# Antibody mutations against a Stentor cystatin

The antibody Fv covered a surface of the cystatin domain-containing protein from Stentor coeruleus made up of a glycine-rich N-terminal segment, a hairpin tipped with small hydrophobic residues, and a neighbouring leucine and proline.

Target sequence: MKAGGFNAAQAATGEVQNIIEQVRNAVADQIGNVGEYRAHSFQRQVVAGTNYKVKVHIFGDQYIHIKVFVPLPYTQQPPQLSTCETGKTESDPIN

Starting antibody: VH: QVQLQESGPGLVKPSETLSLTCAVSGYSISDVKGAGWIRQPPGKGLEWIGSILISGYTYYNPSLKSRVTISVDTSKNQFSLKLSSVTAADTAVYYCAGLGKSGEYFDNWGQGTLVTVSS VL: QSVLTQPPSVSAAPGQKVTISCSGSSSNIVAYSVSWYQQLPGTAPKLLIYDNNRRPSGIPDRFSGSKSGTSATLGITGLQTGDEADYYCGTLDDYLNSVFGGGTKLEIK

Modelled complex:
Amino acid sequence: MKAGGFNAAQAATGEVQNIIEQVRNAVADQIGNVGEYRAHSFQRQVVAGTNYKVKVHIFGDQYIHIKVFVPLPYTQQPPQLSTCETGKTESDPIN
Amino acid sequence: QVQLQESGPGLVKPSETLSLTCAVSGYSISDVKGAGWIRQPPGKGLEWIGSILISGYTYYNPSLKSRVTISVDTSKNQFSLKLSSVTAADTAVYYCAGLGKSGEYFDNWGQGTLVTVSS
Amino acid sequence: QSVLTQPPSVSAAPGQKVTISCSGSSSNIVAYSVSWYQQLPGTAPKLLIYDNNRRPSGIPDRFSGSKSGTSATLGITGLQTGDEADYYCGTLDDYLNSVFGGGTKLEIK
Repeated sequence: MKAGGFNAAQAATGEVQNIIEQVRNAVADQIGNVGEYRAHSFQRQVVAGTNYKVKVHIFGDQYIHIKVFVPLPYTQQPPQLSTCETGKTESDPIN
Repeated sequence: QVQLQESGPGLVKPSETLSLTCAVSGYSISDVKGAGWIRQPPGKGLEWIGSILISGYTYYNPSLKSRVTISVDTSKNQFSLKLSSVTAADTAVYYCAGLGKSGEYFDNWGQGTLVTVSS
Repeated sequence: QSVLTQPPSVSAAPGQKVTISCSGSSSNIVAYSVSWYQQLPGTAPKLLIYDNNRRPSGIPDRFSGSKSGTSATLGITGLQTGDEADYYCGTLDDYLNSVFGGGTKLEIK
């Protein structure tokens, strides 16, 4: 079993939507106004904090994949955008 | 398959340090996510003690944190638990268990080892 | 008191079905994945369910998991006498510490 791997993709939850809302401005800075911006599915892994890979619905059949790091609460740091990949479809696996 | 085996003294005197090792076999320890230590007093439920990621980062049960050290030794393919200042309340079966891929669950469990704290 | 609340025991006849509940909060079950463990008498716990509803290889599909709100449920159908065991739910809290339920004894009568 690979160290530091992500779990299988799961349907997004309100908690995942809340996480990506906290990086909305960072995403918008990279790709412009994002429209609907609805979490579709995600993968997660525990590190010293949590890494999320999230498939986000933007418009019509357009998706993006973002990676977000959520620090542990004692750090008092907000979620941080790590990467943003455009040009995705609903069926593209999150990498 | 990852296999885990606990070992250490079965009897520990009050106020001393309980020390256990968990040997990993079937895979290189560098290929596992990490491990957790869980204990179960006779006739009672499971209590998580702490977990360690292969990076060395640790999470500890807040109720035990002041007395617990968990470590990994990659050269020996082992995880370790030390619990200091033990009392009779620390009598339990101690399990090590491999962390699942994401780190959110315990995939493979050792058979457990009973540790009795008694004079 | 366990952070996750389970009934102390449930019972059912062979061939029937049973559910075992696990009640938590927005700080654990709502936010993080639920796992379930079976502990047969005199043995170590074994993973039955992970990521809320997934089964490891070798676990038959008569075991199922689900999660709704602050509660998770283990379902077991086609009960067999060999299912008599203690069952524990587990998840993470907001500090990524692991938490277990108090356990449920399943009696096959």

Numbering runs sequentially along each chain. All structures were computed, and changes in binding reflect a prediction model's assessment of each interface rather than measurements. Each design was compared with the parent sequence, the best one up to that point.

## The hairpin and its flanks

Heavy-chain G100->L/E104->F with light-chain Y95->L ranked far worse. In the parent sequence, E104 formed a salt bridge with target R44 and a hydrogen bond with N7, while Y95 rested against P73 and G100 grazed M1. Phenylalanine could supply neither polar bond, a plausible cost, but the variant had no reliable pose and the mutations' effects could not be separated.

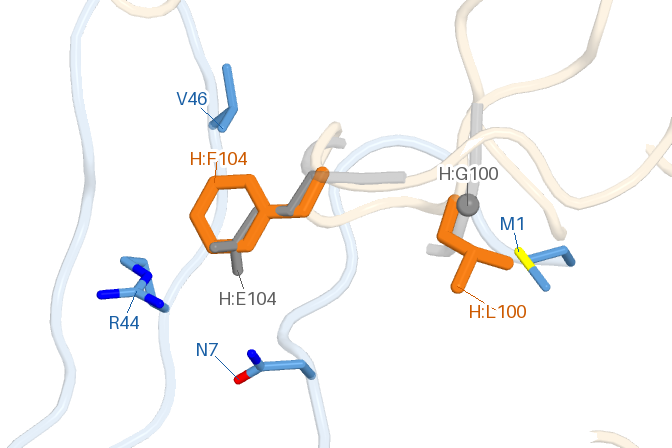
Heavy-chain E104->F/G100->L overlaid on the parent pose near target M1, N7, R44 and V46, with old side chains gray, new ones orange and target residues blue. The close-ups each come from a single predicted structure, whose polar contacts are dashed; the description keeps to bonds found in a majority of the models.

The modelled interaction got much weaker with heavy-chain Y59->F and light-chain A31->F/Y95->W. Y59 had lain against target V46 and L72 and hydrogen-bonded to the backbone of V47 and G49, and phenylalanine lacked its hydroxyl. Larger side chains at A31, whose backbone bonded to target R44, and at Y95 may also have crowded the interface, though no dependable pose emerged to show it.

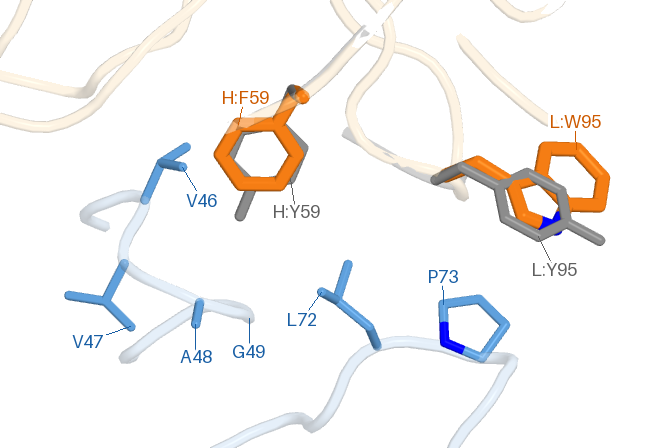
Heavy-chain Y59->F and light-chain Y95->W overlaid on the parent pose beside target V46 to G49, L72 and P73.

Light-chain D51->I alone scored far below the parent sequence. The aspartate had only brushed target N7, A8 and Q10, so its contacts hardly explained why the model could no longer place the antibody. A branched hydrophobe may have suited this partly polar patch poorly.

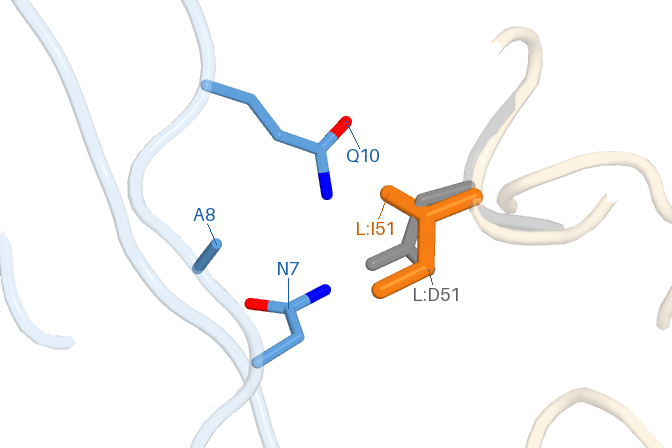
Light-chain D51->I overlaid on the parent pose near target N7, A8 and Q10.

Heavy-chain G103->F was expected to reduce affinity sharply. The glycine had sat just within reach of target V46, and the variant's placement was uncertain. Probably the ring had no room there, or the loop needed glycine's backbone freedom.

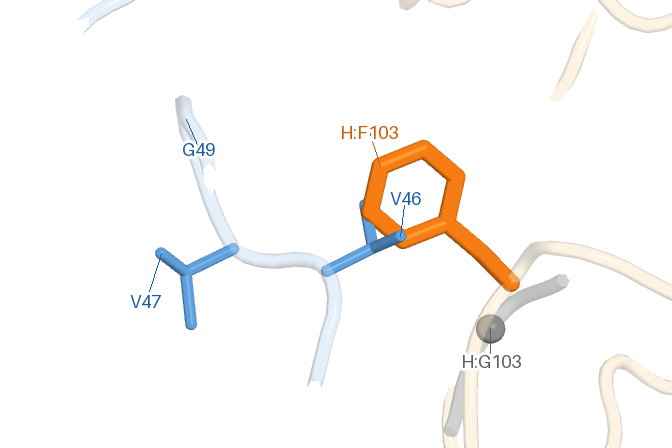
Heavy-chain G103->F overlaid on the parent pose near target V46, V47 and G49.

With heavy-chain L53->Y, the design ranked far worse. Leucine had made a nonpolar contact with target V47 at the hairpin tip, whereas tyrosine gave no trustworthy complex. This suggested a snug spot better suited to an aliphatic side chain than to a rigid ring.

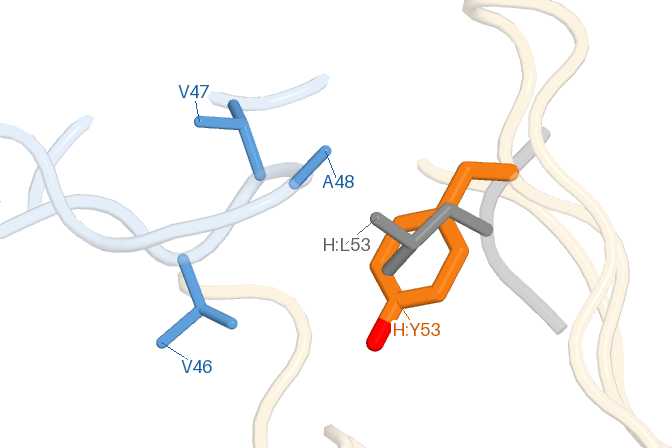
Heavy-chain L53->Y beside target V46, V47 and A48.

Heavy-chain E104->D with light-chain D94->N/L96->M scored far below the parent sequence, despite conservative chemistry. Aspartate kept the charge but may have been too short to reach target R44 and N7. L96 had fitted against target G49 and L72, and D94 had skimmed P73. Without a settled pose, no single mutation could be blamed.

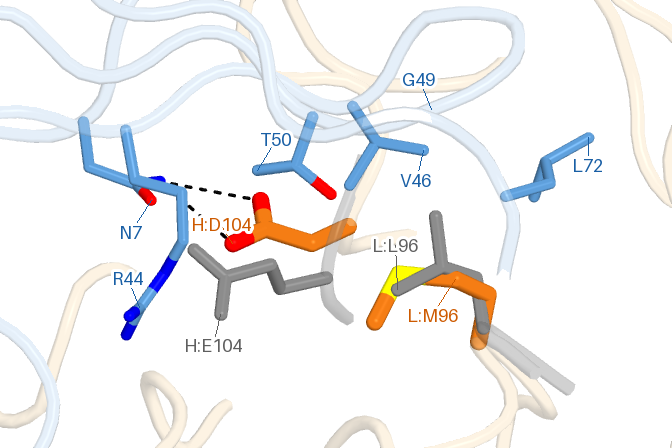
Light-chain L96->M and heavy-chain E104->D near target N7, R44, V46, G49, T50 and L72.

## The rim of the site

Heavy-chain K33->R/I54->V with light-chain Y32->F was expected to enhance affinity, and all three mutations were carried forward. Lysine's hydrogen bond to the backbone of target V46 gave way to arginine lying against Q45. V54 lost isoleucine's faint contact with target A3, while F32 stayed as marginal to R44 and Y52 as tyrosine had been.

Elsewhere, heavy-chain K101 met target K2, heavy-chain Y105 bonded to N7 and light-chain D51 leaned on Q10, although heavy-chain S102 stopped pressing against N7. The gain may have come from this resettling along the N-terminal segment, but could not be assigned to one mutation.

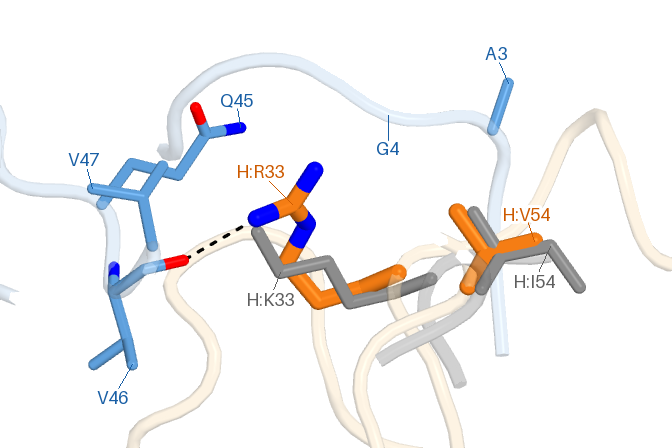
Heavy-chain K33->R/I54->V near target A3, G4, Q45, V46 and V47.

Adding heavy-chain L53->H/N108->D and light-chain Y95->F made the modelled interaction much weaker and left the pose unresolved. Histidine, like tyrosine earlier, replaced the leucine against target V47 with a polar ring. However, N108 near target M1 and Y95 on P73 changed too, so this only lent support to a preference for leucine.

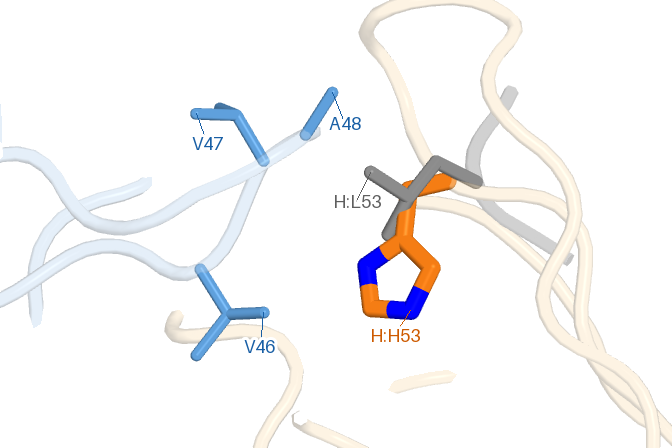
Heavy-chain L53->H beside target V46, V47 and A48.

Light-chain D51->S/R54->Y/L92->V ranked far worse. In this parent sequence, D51 hydrogen-bonded to target N7 and lay against N7 and Q10, R54 bonded to the backbone of A8 and A9, and L92 just reached V46. Serine and tyrosine probably could not reproduce that polar network, although the variant gave no credible pose to inspect.

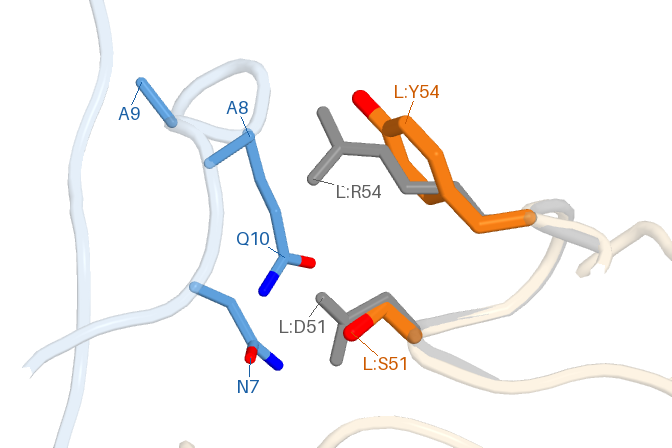
Light-chain D51->S/R54->Y overlaid on the parent pose along target N7, A8, A9 and Q10.

A large drop in predicted affinity followed heavy-chain G34->Y/N108->M with light-chain V30->H. G34 had no lasting target contact and N108 hardly met target M1, while V30 sat against E15. The variant could not be placed reliably, and the contacts explained little. Tyrosine in place of glycine may have disturbed the antibody's own packing.

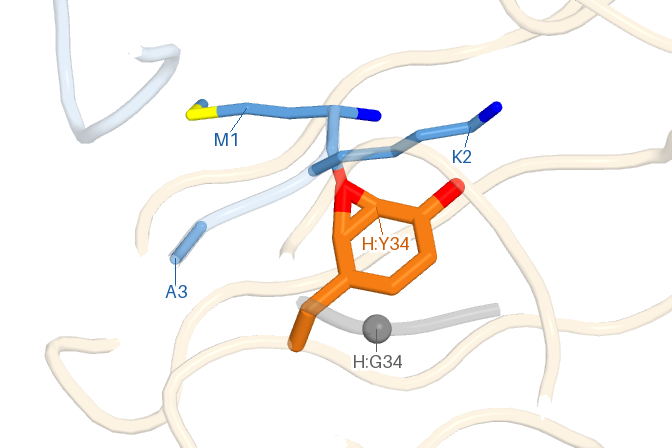
Heavy-chain G34->Y near target M1, K2 and A3.

Light-chain F32->E scored below the parent sequence. Phenylalanine had only grazed target R44 and Y52, whereas glutamate hydrogen-bonded to T13, lay against R44 and bonded to it through the backbone. But it also brought a negative charge close to target E15. Light-chain S33 lost its bond to R44, and heavy-chain K101 and D107 lost contact with target K2 and M1. Repulsion and these losses apparently outweighed the new contacts.

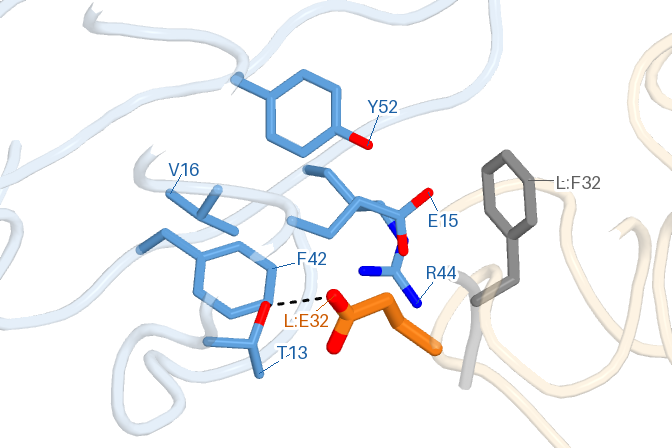
Light-chain F32->E among target T13, E15, V16, F42, R44 and Y52.

## Heavy-chain loops and the N-terminal segment

Heavy-chain R33->Y/N108->M with light-chain D94->L ranked about level with the parent sequence and was not kept. Where arginine had rested on target Q45, tyrosine hydrogen-bonded to it and lay against G5. M108 made no lasting contact, and L94 remained peripheral to target P73. Heavy-chain S102 and E104 gained contacts with target N7, while heavy-chain K101, Y105 and D107 lost theirs with K2, N7 and M1, in what looked like an even exchange.

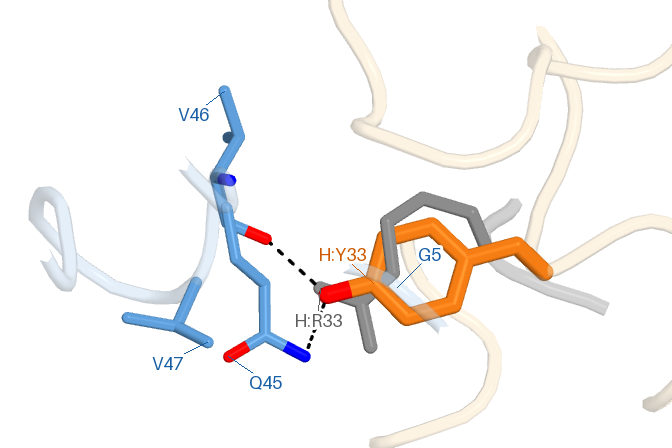
Heavy-chain R33->Y near target G5, Q45, V46 and V47.

The modelled interaction got far weaker with heavy-chain R33->Y/Y57->E/G103->R, which yielded no dependable pose. Y33 had just been tolerated in another combination, so the other mutations were likelier causes. Glutamate replaced a ring that had covered target A48 and L72, putting charge on a nonpolar patch. Arginine, like phenylalanine before it, added bulk at the glycine next to target V46.

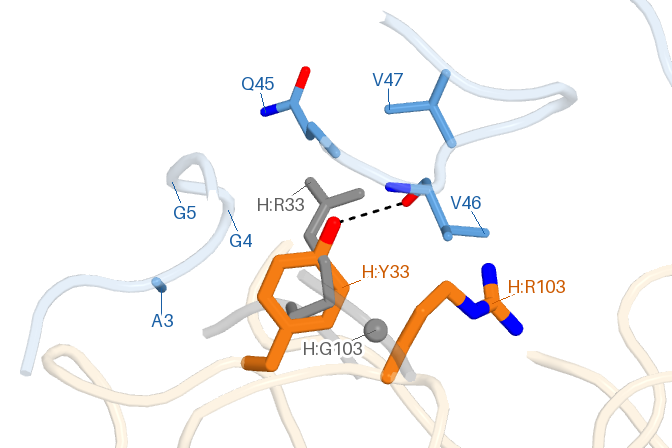
Heavy-chain R33->Y/G103->R near target A3, G4, G5, Q45, V46 and V47.

Heavy-chain S102->G scored above the parent sequence and was carried forward. Serine had formed a backbone-to-backbone hydrogen bond with target V46, and glycine kept it while adding one to G5. Removing the side chain probably let the loop fit between the hairpin and the N-terminal segment. Heavy-chain E104 also bonded to target N7, while heavy-chain R33, K101 and Y105 gave up contacts with Q45, K2 and N7.

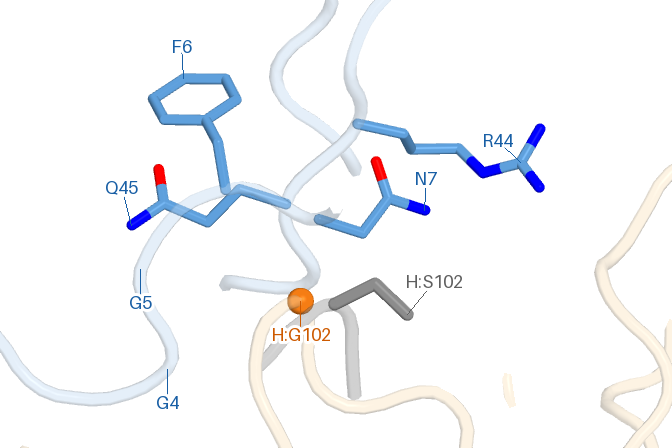
Heavy-chain S102->G among target G4, G5, F6, N7, R44 and Q45.

Heavy-chain R33->P was expected to enhance affinity and was also kept. By then arginine only skimmed target A3 and G4, whereas proline sat directly against G4. Its compact ring may have suited the exposed glycine backbone and stiffened the antibody loop. Light-chain F32 lost some packing against target R44, apparently at little cost.

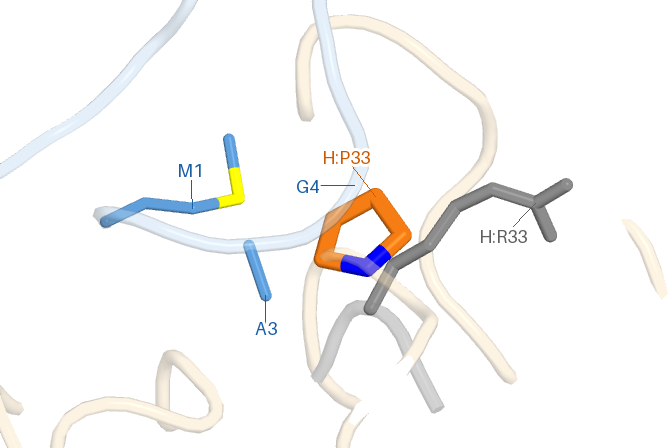
Heavy-chain R33->P near target M1, A3 and G4.

## What the target surface favored

The best design carried heavy-chain K33->P/I54->V/S102->G and light-chain Y32->F. It ranked far better than the starting antibody, with a confidently predicted interface.

Final antibody: VH: QVQLQESGPGLVKPSETLSLTCAVSGYSISDVPGAGWIRQPPGKGLEWIGSILVSGYTYYNPSLKSRVTISVDTSKNQFSLKLSSVTAADTAVYYCAGLGKGGEYFDNWGQGTLVTVSS VL: QSVLTQPPSVSAAPGQKVTISCSGSSSNIVAFSVSWYQQLPGTAPKLLIYDNNRRPSGIPDRFSGSKSGTSATLGITGLQTGDEADYYCGTLDDYLNSVFGGGTKLEIK

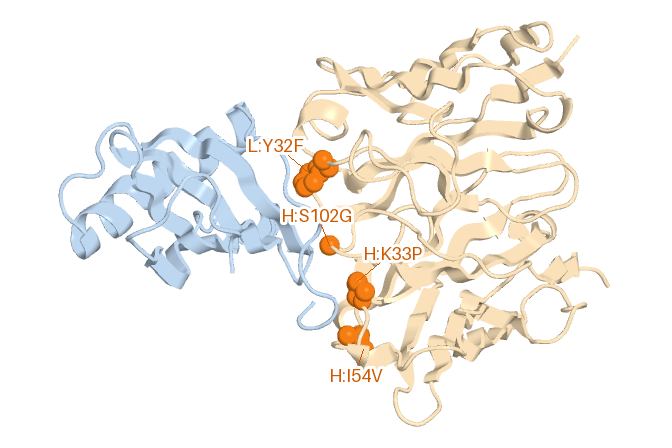
The whole final complex, with the target pale blue, the antibody pale orange and side chains differing from the start as orange spheres.

The predictions favored hydrophobic cover around the hairpin: heavy-chain L53 on target V47, heavy-chain Y57 on A48 and L72, light-chain L96 on G49 and L72, and light-chain Y95 on P73. Heavy-chain Y59 offered both a ring for packing and a hydroxyl for the hairpin backbone. Of these positions, only L53 was changed alone, so the others' requirements were less certain.

The polar flank was served by a long acidic side chain at heavy-chain 104, reaching target R44 and N7. Light-chain S33 and the A31 backbone also bonded to R44, while light-chain D51 and R54 faced the stretch from N7 to Q10.

Beside target G4, G5 and V46, the predictions favored compact residues: proline at heavy-chain 33 and glycine at 102 and 103. They argued against bulk at heavy-chain 103, a polar ring at heavy-chain 53, isoleucine at light-chain 51, and negative charge at light-chain 32 next to target E15.